# Reviewing a minibinder against bacterial ribonuclease H

The binder covered a surface of bacterial ribonuclease H formed by the enzyme's C-terminal helix and the neighboring strands and loops. Along that helix, a charged stretch of glutamate and lysine gave way to nonpolar isoleucine, leucine and methionine.

Target sequence: MKKISLFCDGSSLGNPGSGGYCAILRFGSTERIVSGGMANATNNQMELLAVIEGLAALKEPCDVTLISDSSYVIKGINEWLDGWKRKNFAKVKNPEMWQRYLDVSKIHKVHGIWVRGHDGHAENEMCDKIAKEEATKIKLMES

The starting design was a 79-residue minibinder that met this surface with its first and third helices and its C-terminal loop.

Starting sequence: QSGLTKEERIKRLSKIQDELIELAIEKGIDDKKEFMEFAKKLFASHGISEEEYDRRYKKPNELVFKKFLRVAKSPKDFV

Predicted starting complex, target first:
Amino acid sequence: MKKISLFCDGSSLGNPGSGGYCAILRFGSTERIVSGGMANATNNQMELLAVIEGLAALKEPCDVTLISDSSYVIKGINEWLDGWKRKNFAKVKNPEMWQRYLDVSKIHKVHGIWVRGHDGHAENEMCDKIAKEEATKIKLMES
Amino acid sequence: QSGLTKEERIKRLSKIQDELIELAIEKGIDDKKEFMEFAKKLFASHGISEEEYDRRYKKPNELVFKKFLRVAKSPKDFV
Repeated sequence: MKKISLFCDGSSLGNPGSGGYCAILRFGSTERIVSGGMANATNNQMELLAVIEGLAALKEPCDVTLISDSSYVIKGINEWLDGWKRKNFAKVKNPEMWQRYLDVSKIHKVHGIWVRGHDGHAENEMCDKIAKEEATKIKLMES
Repeated sequence: QSGLTKEERIKRLSKIQDELIELAIEKGIDDKKEFMEFAKKLFASHGISEEEYDRRYKKPNELVFKKFLRVAKSPKDFV
């Protein structure tokens, strides 16, 4: 399996509000950037959507190291997801999005690494910038 | 545009923006002026008045141009 780094960030203006997400996939010297936005989104929703859309862009099974500053996403993937599956997502926040995460991730090996946000790493800074641009785009279309 | 929620309207218009990027790549568009002229025509073809376009979509579509430049440079068959 190819080893992929996946850098994710999400943002919401208002929380809930105008949302944006960005995922950067890296394989050696090659990068792919995936981004988008949506209305009426929370920060946690955009952080998770970045992971989902990033994984969905992979065309074959990969060994994925996910790098995110979202404790919600990292703990969800590393710690909580098995329990949520056993309960069929009863009383879990964002159950449809987590089910979509399972769908796009099932062919991959995914391991999450939490990082401190705004700590000067180039990929995290680019994800933050692009996620905010996407959220701004949504906000401008709402007015 | 009665009958659509704000969320539904934004989703529809974001799909038009995705189409804009796809078609701009296909047409070999490579500068901002040409992209923005094409964007206005594409939105008009989807029934968006010139007034609504200038008020709501011209500025967001400048951000779509930035995204277009990134997408056009990305390898299509990345892993």

All structures and binding effects here were computed, and only experiments could confirm them. Each variant was made from the best design so far, called the baseline, and compared with it. Mutations always refer to the binder.

## Lys59Tyr/Ser74Asp

The Lys59Tyr/Ser74Asp variant was predicted to bind far less avidly than the baseline. Lys59 in binder helix 3 had grazed target Leu140, and Ser74 in the terminal loop had lightly touched target Arg32 and Ile33. The variant could not be placed reliably on the target, so neither the bulky ring nor the new negative charge could be singled out.

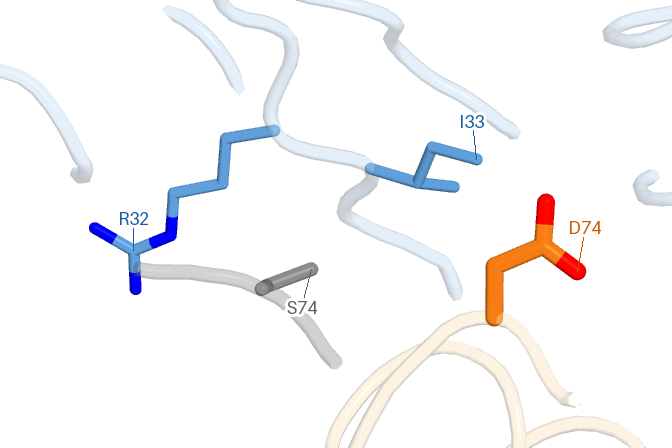
Ser74Asp, overlaid on the earlier design's pose, with the old side chain gray, the new one orange, and target Arg32 and Ile33 blue. Dashes in these pictures mark polar contacts in a single prediction; the text goes by what most predictions agree on, which may be fewer bonds.

## Pro60Val/Lys66Tyr

Modeling suggested that Pro60Val/Lys66Tyr greatly loosened binding. In binder helix 3, Pro60 had rested against target Leu140 and Met141, while Lys66 just reached target Glu133. No dependable binding geometry emerged for the variant, leaving the cause unresolved.

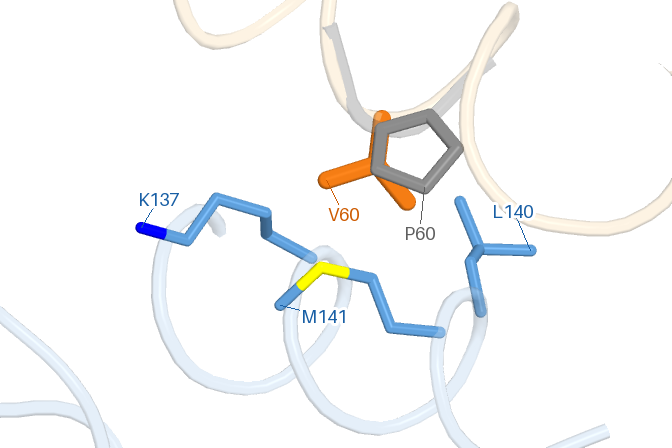
Pro60Val, overlaid on the earlier design's pose, with target Lys137, Leu140 and Met141.

## Phe78Tyr

Introduced into the terminal loop, Phe78Tyr was a predicted setback for binding. The phenylalanine had lain across target strand residues Leu25, Arg26, Phe27, Thr30, Glu31 and Arg32. Tyrosine kept only Arg32, and binder Val79 lost target Lys2 and Glu60. The added hydroxyl may have been hard to accommodate at the tip of a rigid ring, although the lost contacts did not establish the cause.

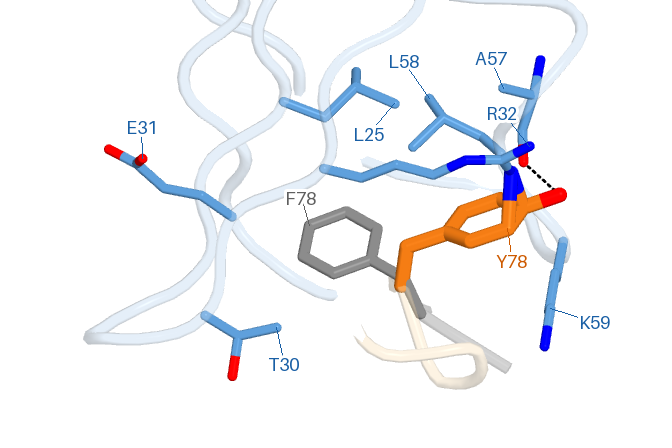
Phe78Tyr with target Leu25, Thr30, Glu31, Arg32 and nearby residues.

## Ile10Phe/Tyr57Trp

The Ile10Phe/Tyr57Trp variant was expected to bind much more weakly than the baseline. Ile10 in binder helix 1 had nestled among target Ala39, Ile138, Met141 and Glu142, and Tyr57 in helix 3 had met the same methionine. Enlarging both may have crowded this patch, but the variant's placement was too uncertain to tell.

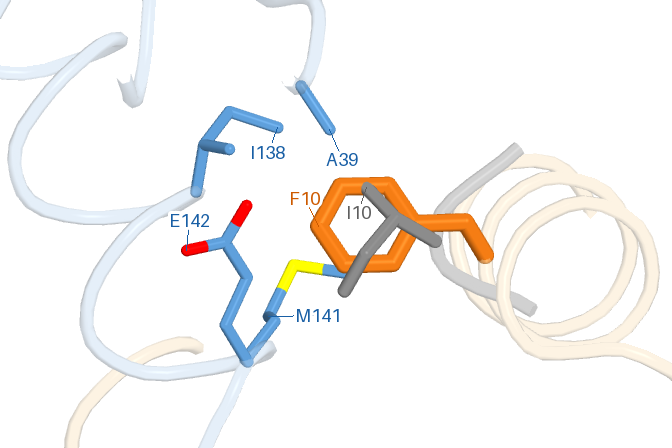
Ile10Phe with target Ala39, Ile138, Met141 and Glu142.

## Lys76Ala

The Lys76Ala variant was predicted to bind less avidly than the baseline. This binder loop position hydrogen-bonded to target Lys59 through its own backbone, and alanine preserved that bond. The contacts therefore did not explain the loss.

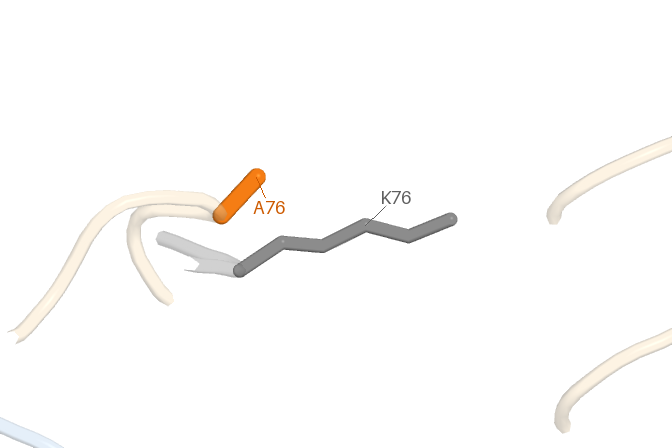
Lys76Ala, with no target residue close enough to be drawn.

## Leu13Val

The modeled complex suggested that Leu13Val tightened binding. Leucine, in binder helix 1, had made no steady contact with the target, whereas valine settled against target Met141. Because the shorter side chain gained the contact, removing leucine may have eased the local fit. Leu13Val was carried forward.

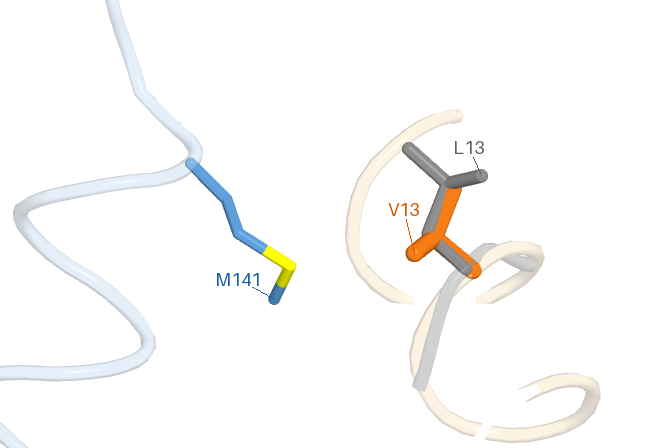
Leu13Val with target Met141.

## Lys67Glu

Lys67Glu, in helix 3, was computed to be a major setback for binding. The lysine had formed a salt bridge with target Glu134 and a hydrogen bond to the backbone of target Ser35, despite lying near the positive charge of target Lys137. Glutamate paired with Lys137 instead, but lost the hydrogen bond and brought a negative charge close to Glu134. The site appeared to need a positive hydrogen-bond donor much more than a partner for Lys137.

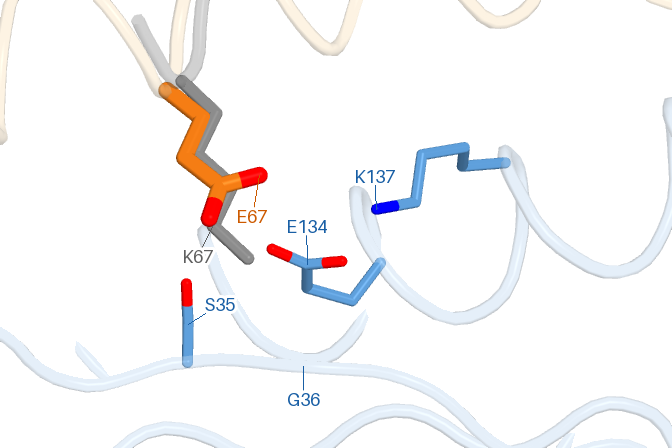
Lys67Glu with target Ser35, Gly36, Glu134 and Lys137.

## Pro60Ala/Ser74Gln

The Pro60Ala/Ser74Gln variant was expected to bind more tightly than the baseline. Binder Ala60 kept target Met141 but gave up Leu140. Where serine had only brushed target Ile33, the longer Gln74 leaned on it and hydrogen-bonded to its backbone and to target Arg32. Along helix 3, binder Lys66 came against target Glu133 and near the like charge of Lys129, binder Arg70 reached target Ile33, and binder Lys59 eased away from target Leu140.

Alanine generally suits a helix better than proline, and glutamine can reach partners that serine cannot, so either mutation could have helped. Both entered the baseline.

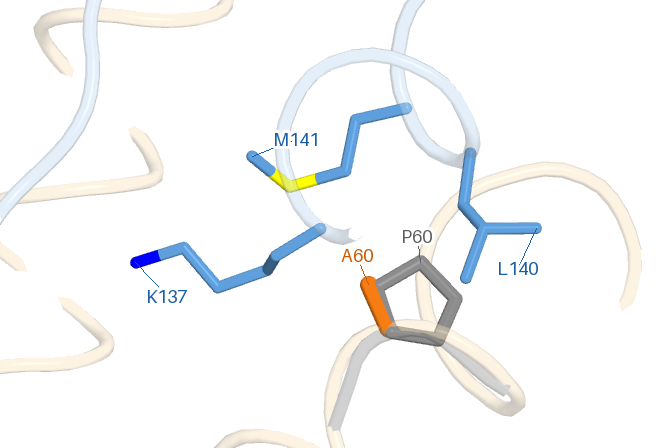
Pro60Ala with target Lys137, Leu140 and Met141.

## Lys59Glu

The Lys59Glu variant was predicted to bind about as well as the baseline. Glutamate made fuller contact with target Leu140 than the binder's lysine had, but neither had a charged partner on the target, which may explain why the reversal mattered little. It was not kept.

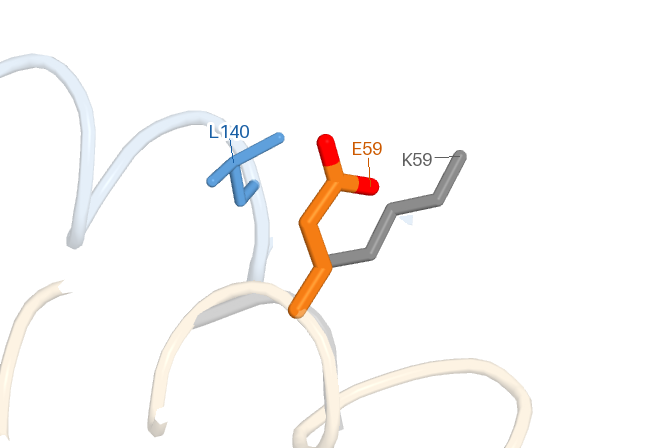
Lys59Glu with target Leu140.

## Asp30Thr

Modeling indicated that Asp30Thr tightened binding. Neither residue at this binder loop position made steady contact with the target, so the interface offered no direct explanation. An effect on loop shape or overall charge was possible. The mutation joined the baseline.

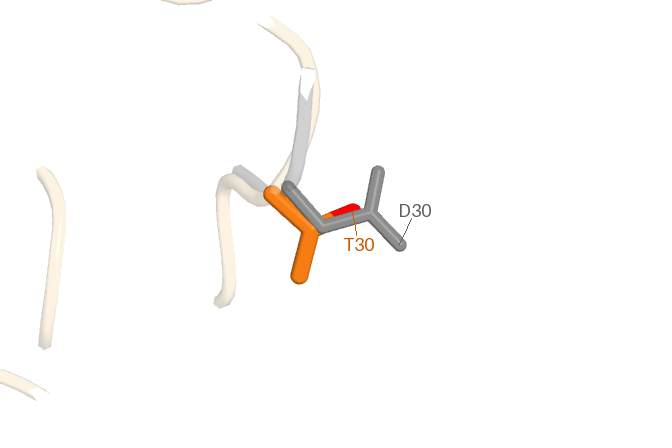
Asp30Thr, with no target residue close enough to be drawn.

## Lys6Thr/Ile10Thr

Introduced into helix 1, Lys6Thr/Ile10Thr was a neutral change for predicted binding. Binder position 6 still touched target Glu142, while Thr10 retained target Met141 but lost Ala39, Ile138 and Glu142. Binder Glu7 picked up target Ala39, and binder Val13 closed on Met141 as binder Gln17 left it. These shifts may have offset the smaller, more polar side chain at position 10. The baseline stayed unchanged.

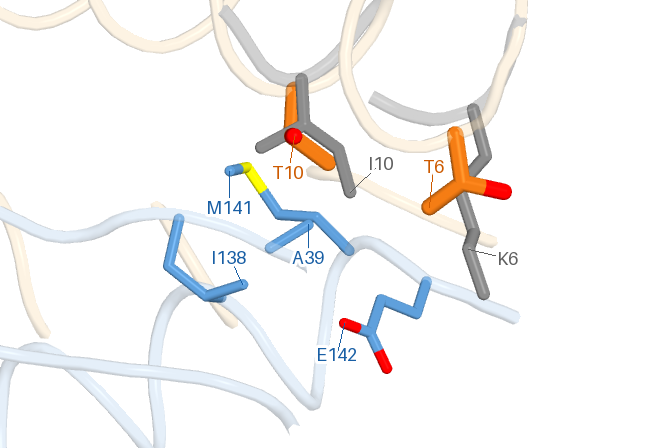
Lys6Thr/Ile10Thr with target Ala39, Ile138, Met141 and Glu142.

## Lys66Arg/Phe78Trp

The Lys66Arg/Phe78Trp variant was expected to bind about as tightly as the baseline. Arginine preserved the salt bridge to target Glu133, while losing both the packing against it and the proximity to target Lys129. Tryptophan covered the same target strand residues as phenylalanine, except Thr30. Both mutations conserved the side chain's general chemistry, and neither was retained.

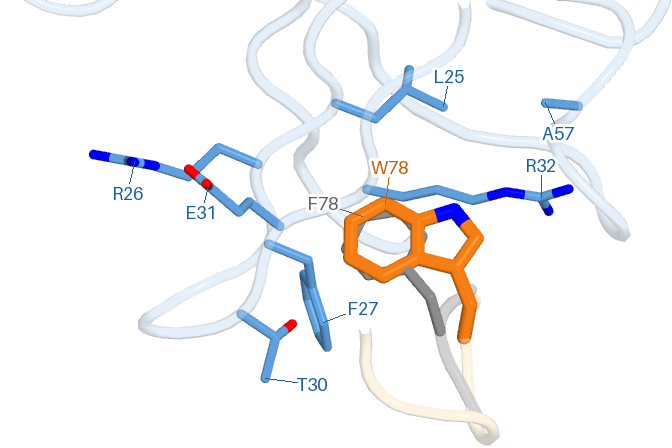
Phe78Trp with target Leu25, Arg26, Phe27, Thr30, Glu31, Arg32 and Ala57.

## Phe78Gln

The Phe78Gln variant was computed to bind about as well as the baseline. Glutamine exchanged the ring's broad coverage for packing and a hydrogen bond with target Thr30, and binder Val79 lost target Lys2 and Glu60. Tyrosine had shed similar contacts and fared worse, so lost packing alone could not account for both results. The new hydrogen bond may have compensated, or the baseline, now carrying Gln74, may have depended less on the ring. Phe78 stayed.

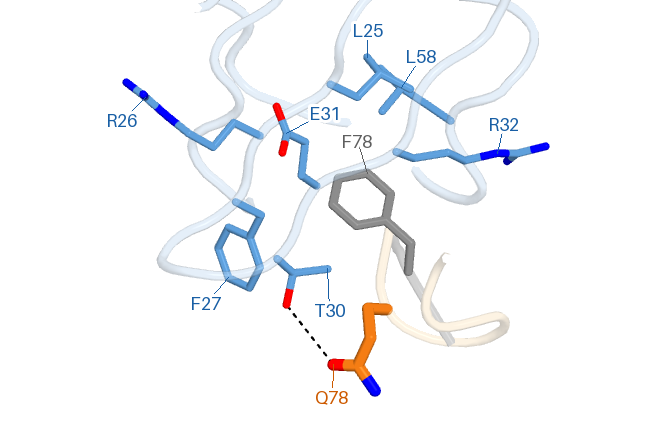
Phe78Gln with target Leu25, Arg26, Phe27, Thr30, Glu31, Arg32 and Leu58.

## Val13Ala

The modeled complex suggested that Val13Ala left binding essentially unchanged. In this baseline, binder Val13 only skimmed target Met141, and alanine did likewise. Valine's own packing thus seemed to contribute little, though it remained in place.

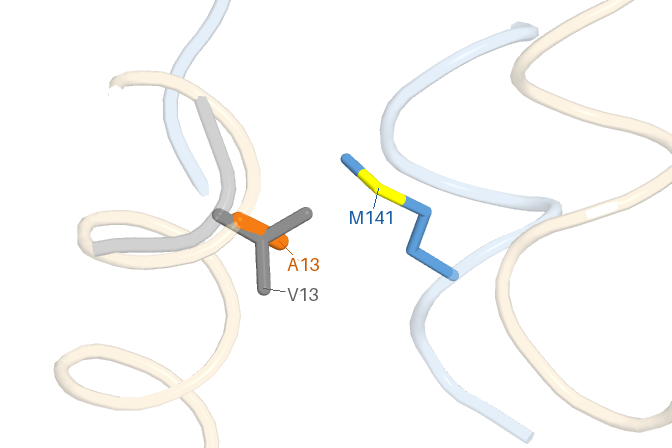
Val13Ala with target Met141.

## Ala60Trp

Introduced into helix 3, Ala60Trp was a predicted setback for binding. Tryptophan kept target Met141 and added Lys137, but the surrounding contacts shifted. Binder Gln17 traded Met141 for a hydrogen bond to Lys137, binder Ile10 lost target Glu142, binder Lys6 gained target Ala39, and binder Lys66 moved away from target Lys129. The large ring may have disturbed how the two helices sat together on the target.

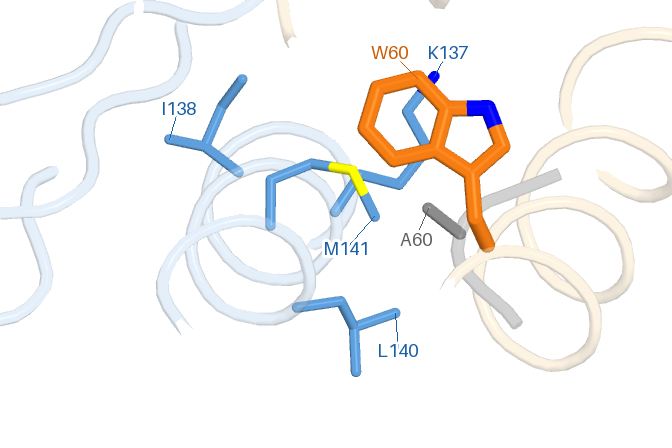
Ala60Trp with target Lys137, Ile138, Leu140 and Met141.

## Val13Met

The Val13Met variant was expected to bind about as tightly as the baseline and was not adopted. Methionine, like valine and alanine, made only glancing contact with target Met141. With short and long side chains both tolerated, leucine's earlier disadvantage may have reflected its particular shape more than its size.

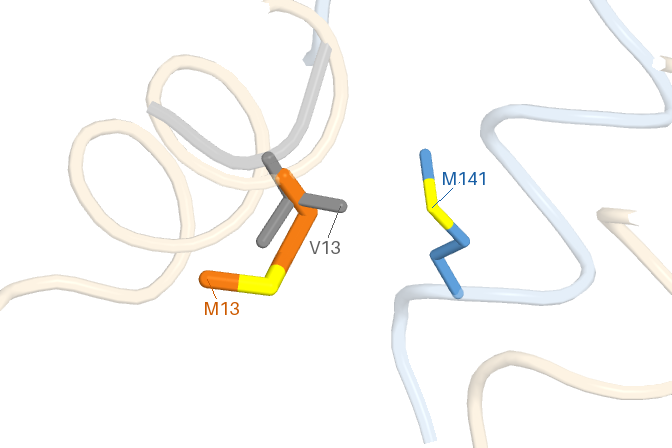
Val13Met with target Met141.

## Arg9Asp

The Arg9Asp variant was predicted to bind about as well as the baseline. Arg9 in binder helix 1 had hydrogen-bonded to the backbone of target Met141, whereas aspartate made no lasting contact. Binder Arg56 switched from the backbone of target Ser143 to that of Met141, possibly covering the loss. Arg9 was retained.

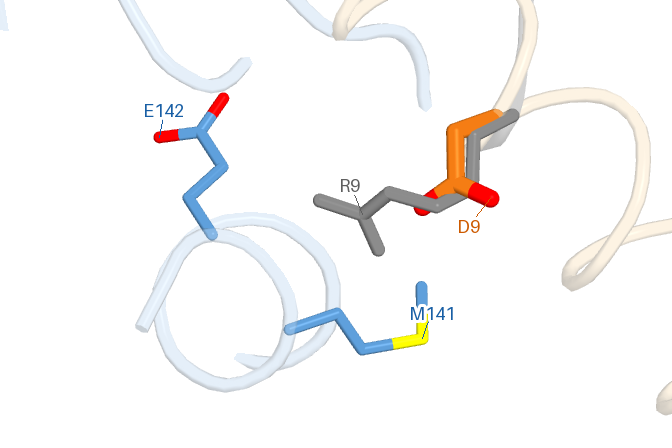
Arg9Asp with target Met141 and Glu142.

## Leu63Ile/Arg70Met

Modeling suggested that Leu63Ile/Arg70Met, both in helix 3, did not appreciably change binding. Isoleucine sat against target Thr136 and Lys137 as leucine had. Methionine lost the salt bridge to target Glu133 but kept Ile130 and added Ile33. Binder Lys66 and Lys67 drew away from like charges on the target, Lys66 stopped packing against Glu133, and binder Lys76 regained its backbone hydrogen bond to target Lys59. Gains and losses may have balanced, and the pair was not carried forward.

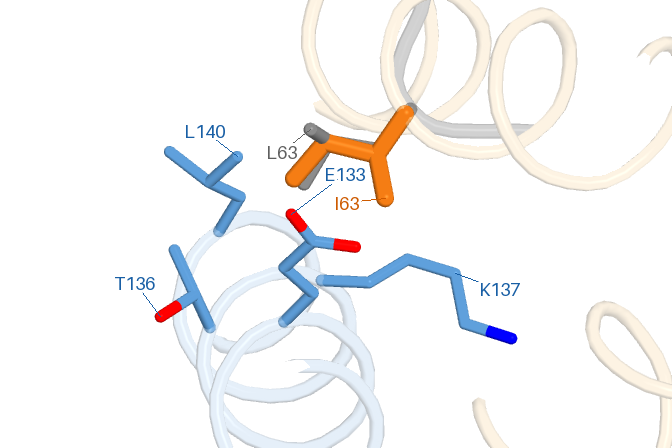
Leu63Ile with target Glu133, Thr136, Lys137 and Leu140.

## Leu13Val/Asp30Thr/Pro60Ala/Ser74Gln

The best design combined these four mutations. It was predicted to bind far better than the starting design, and its interface was modeled with confidence.

Final sequence: QSGLTKEERIKRVSKIQDELIELAIEKGITDKKEFMEFAKKLFASHGISEEEYDRRYKKANELVFKKFLRVAKQPKDFV

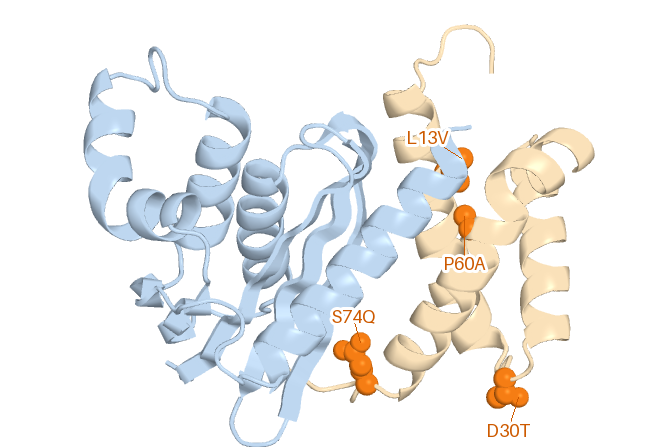
The final complex, with the target pale blue, the binder pale orange and the side chains that differ from the start as orange spheres.

## What this target wants from a binder

The predictions favored a close but uncrowded fit around target Met141, supplied by binder Ile10, Gln17, Tyr57 and Ala60, with Leu63 covering target Thr136 and Lys137. Alanine was preferred to tryptophan at binder position 60, and enlarging positions 10 and 57 together was strongly disfavored. Position 13 accepted valine, alanine or methionine, while leucine fared worse than valine.

The clearest predicted requirement was at binder position 67, where lysine engaged target Glu134 and the Ser35 backbone and an acidic replacement was very costly. Basic residues at binder positions 66 and 70 paired with target Glu133, although the bridge from position 70 was dispensable in a double mutant.

Over the target's strands, the predictions favored binder Gln74, tested only together with Ala60, for its likely role in hydrogen bonding to target Arg32 and Ile33. Binder position 78 accepted phenylalanine, glutamine or, alongside Lys66Arg, tryptophan, but tyrosine was disfavored in the starting design. Lys59Tyr/Ser74Asp and Pro60Val/Lys66Tyr were combinations to avoid. Binder Lys76 and Thr30 were both favored for reasons the contacts did not reveal.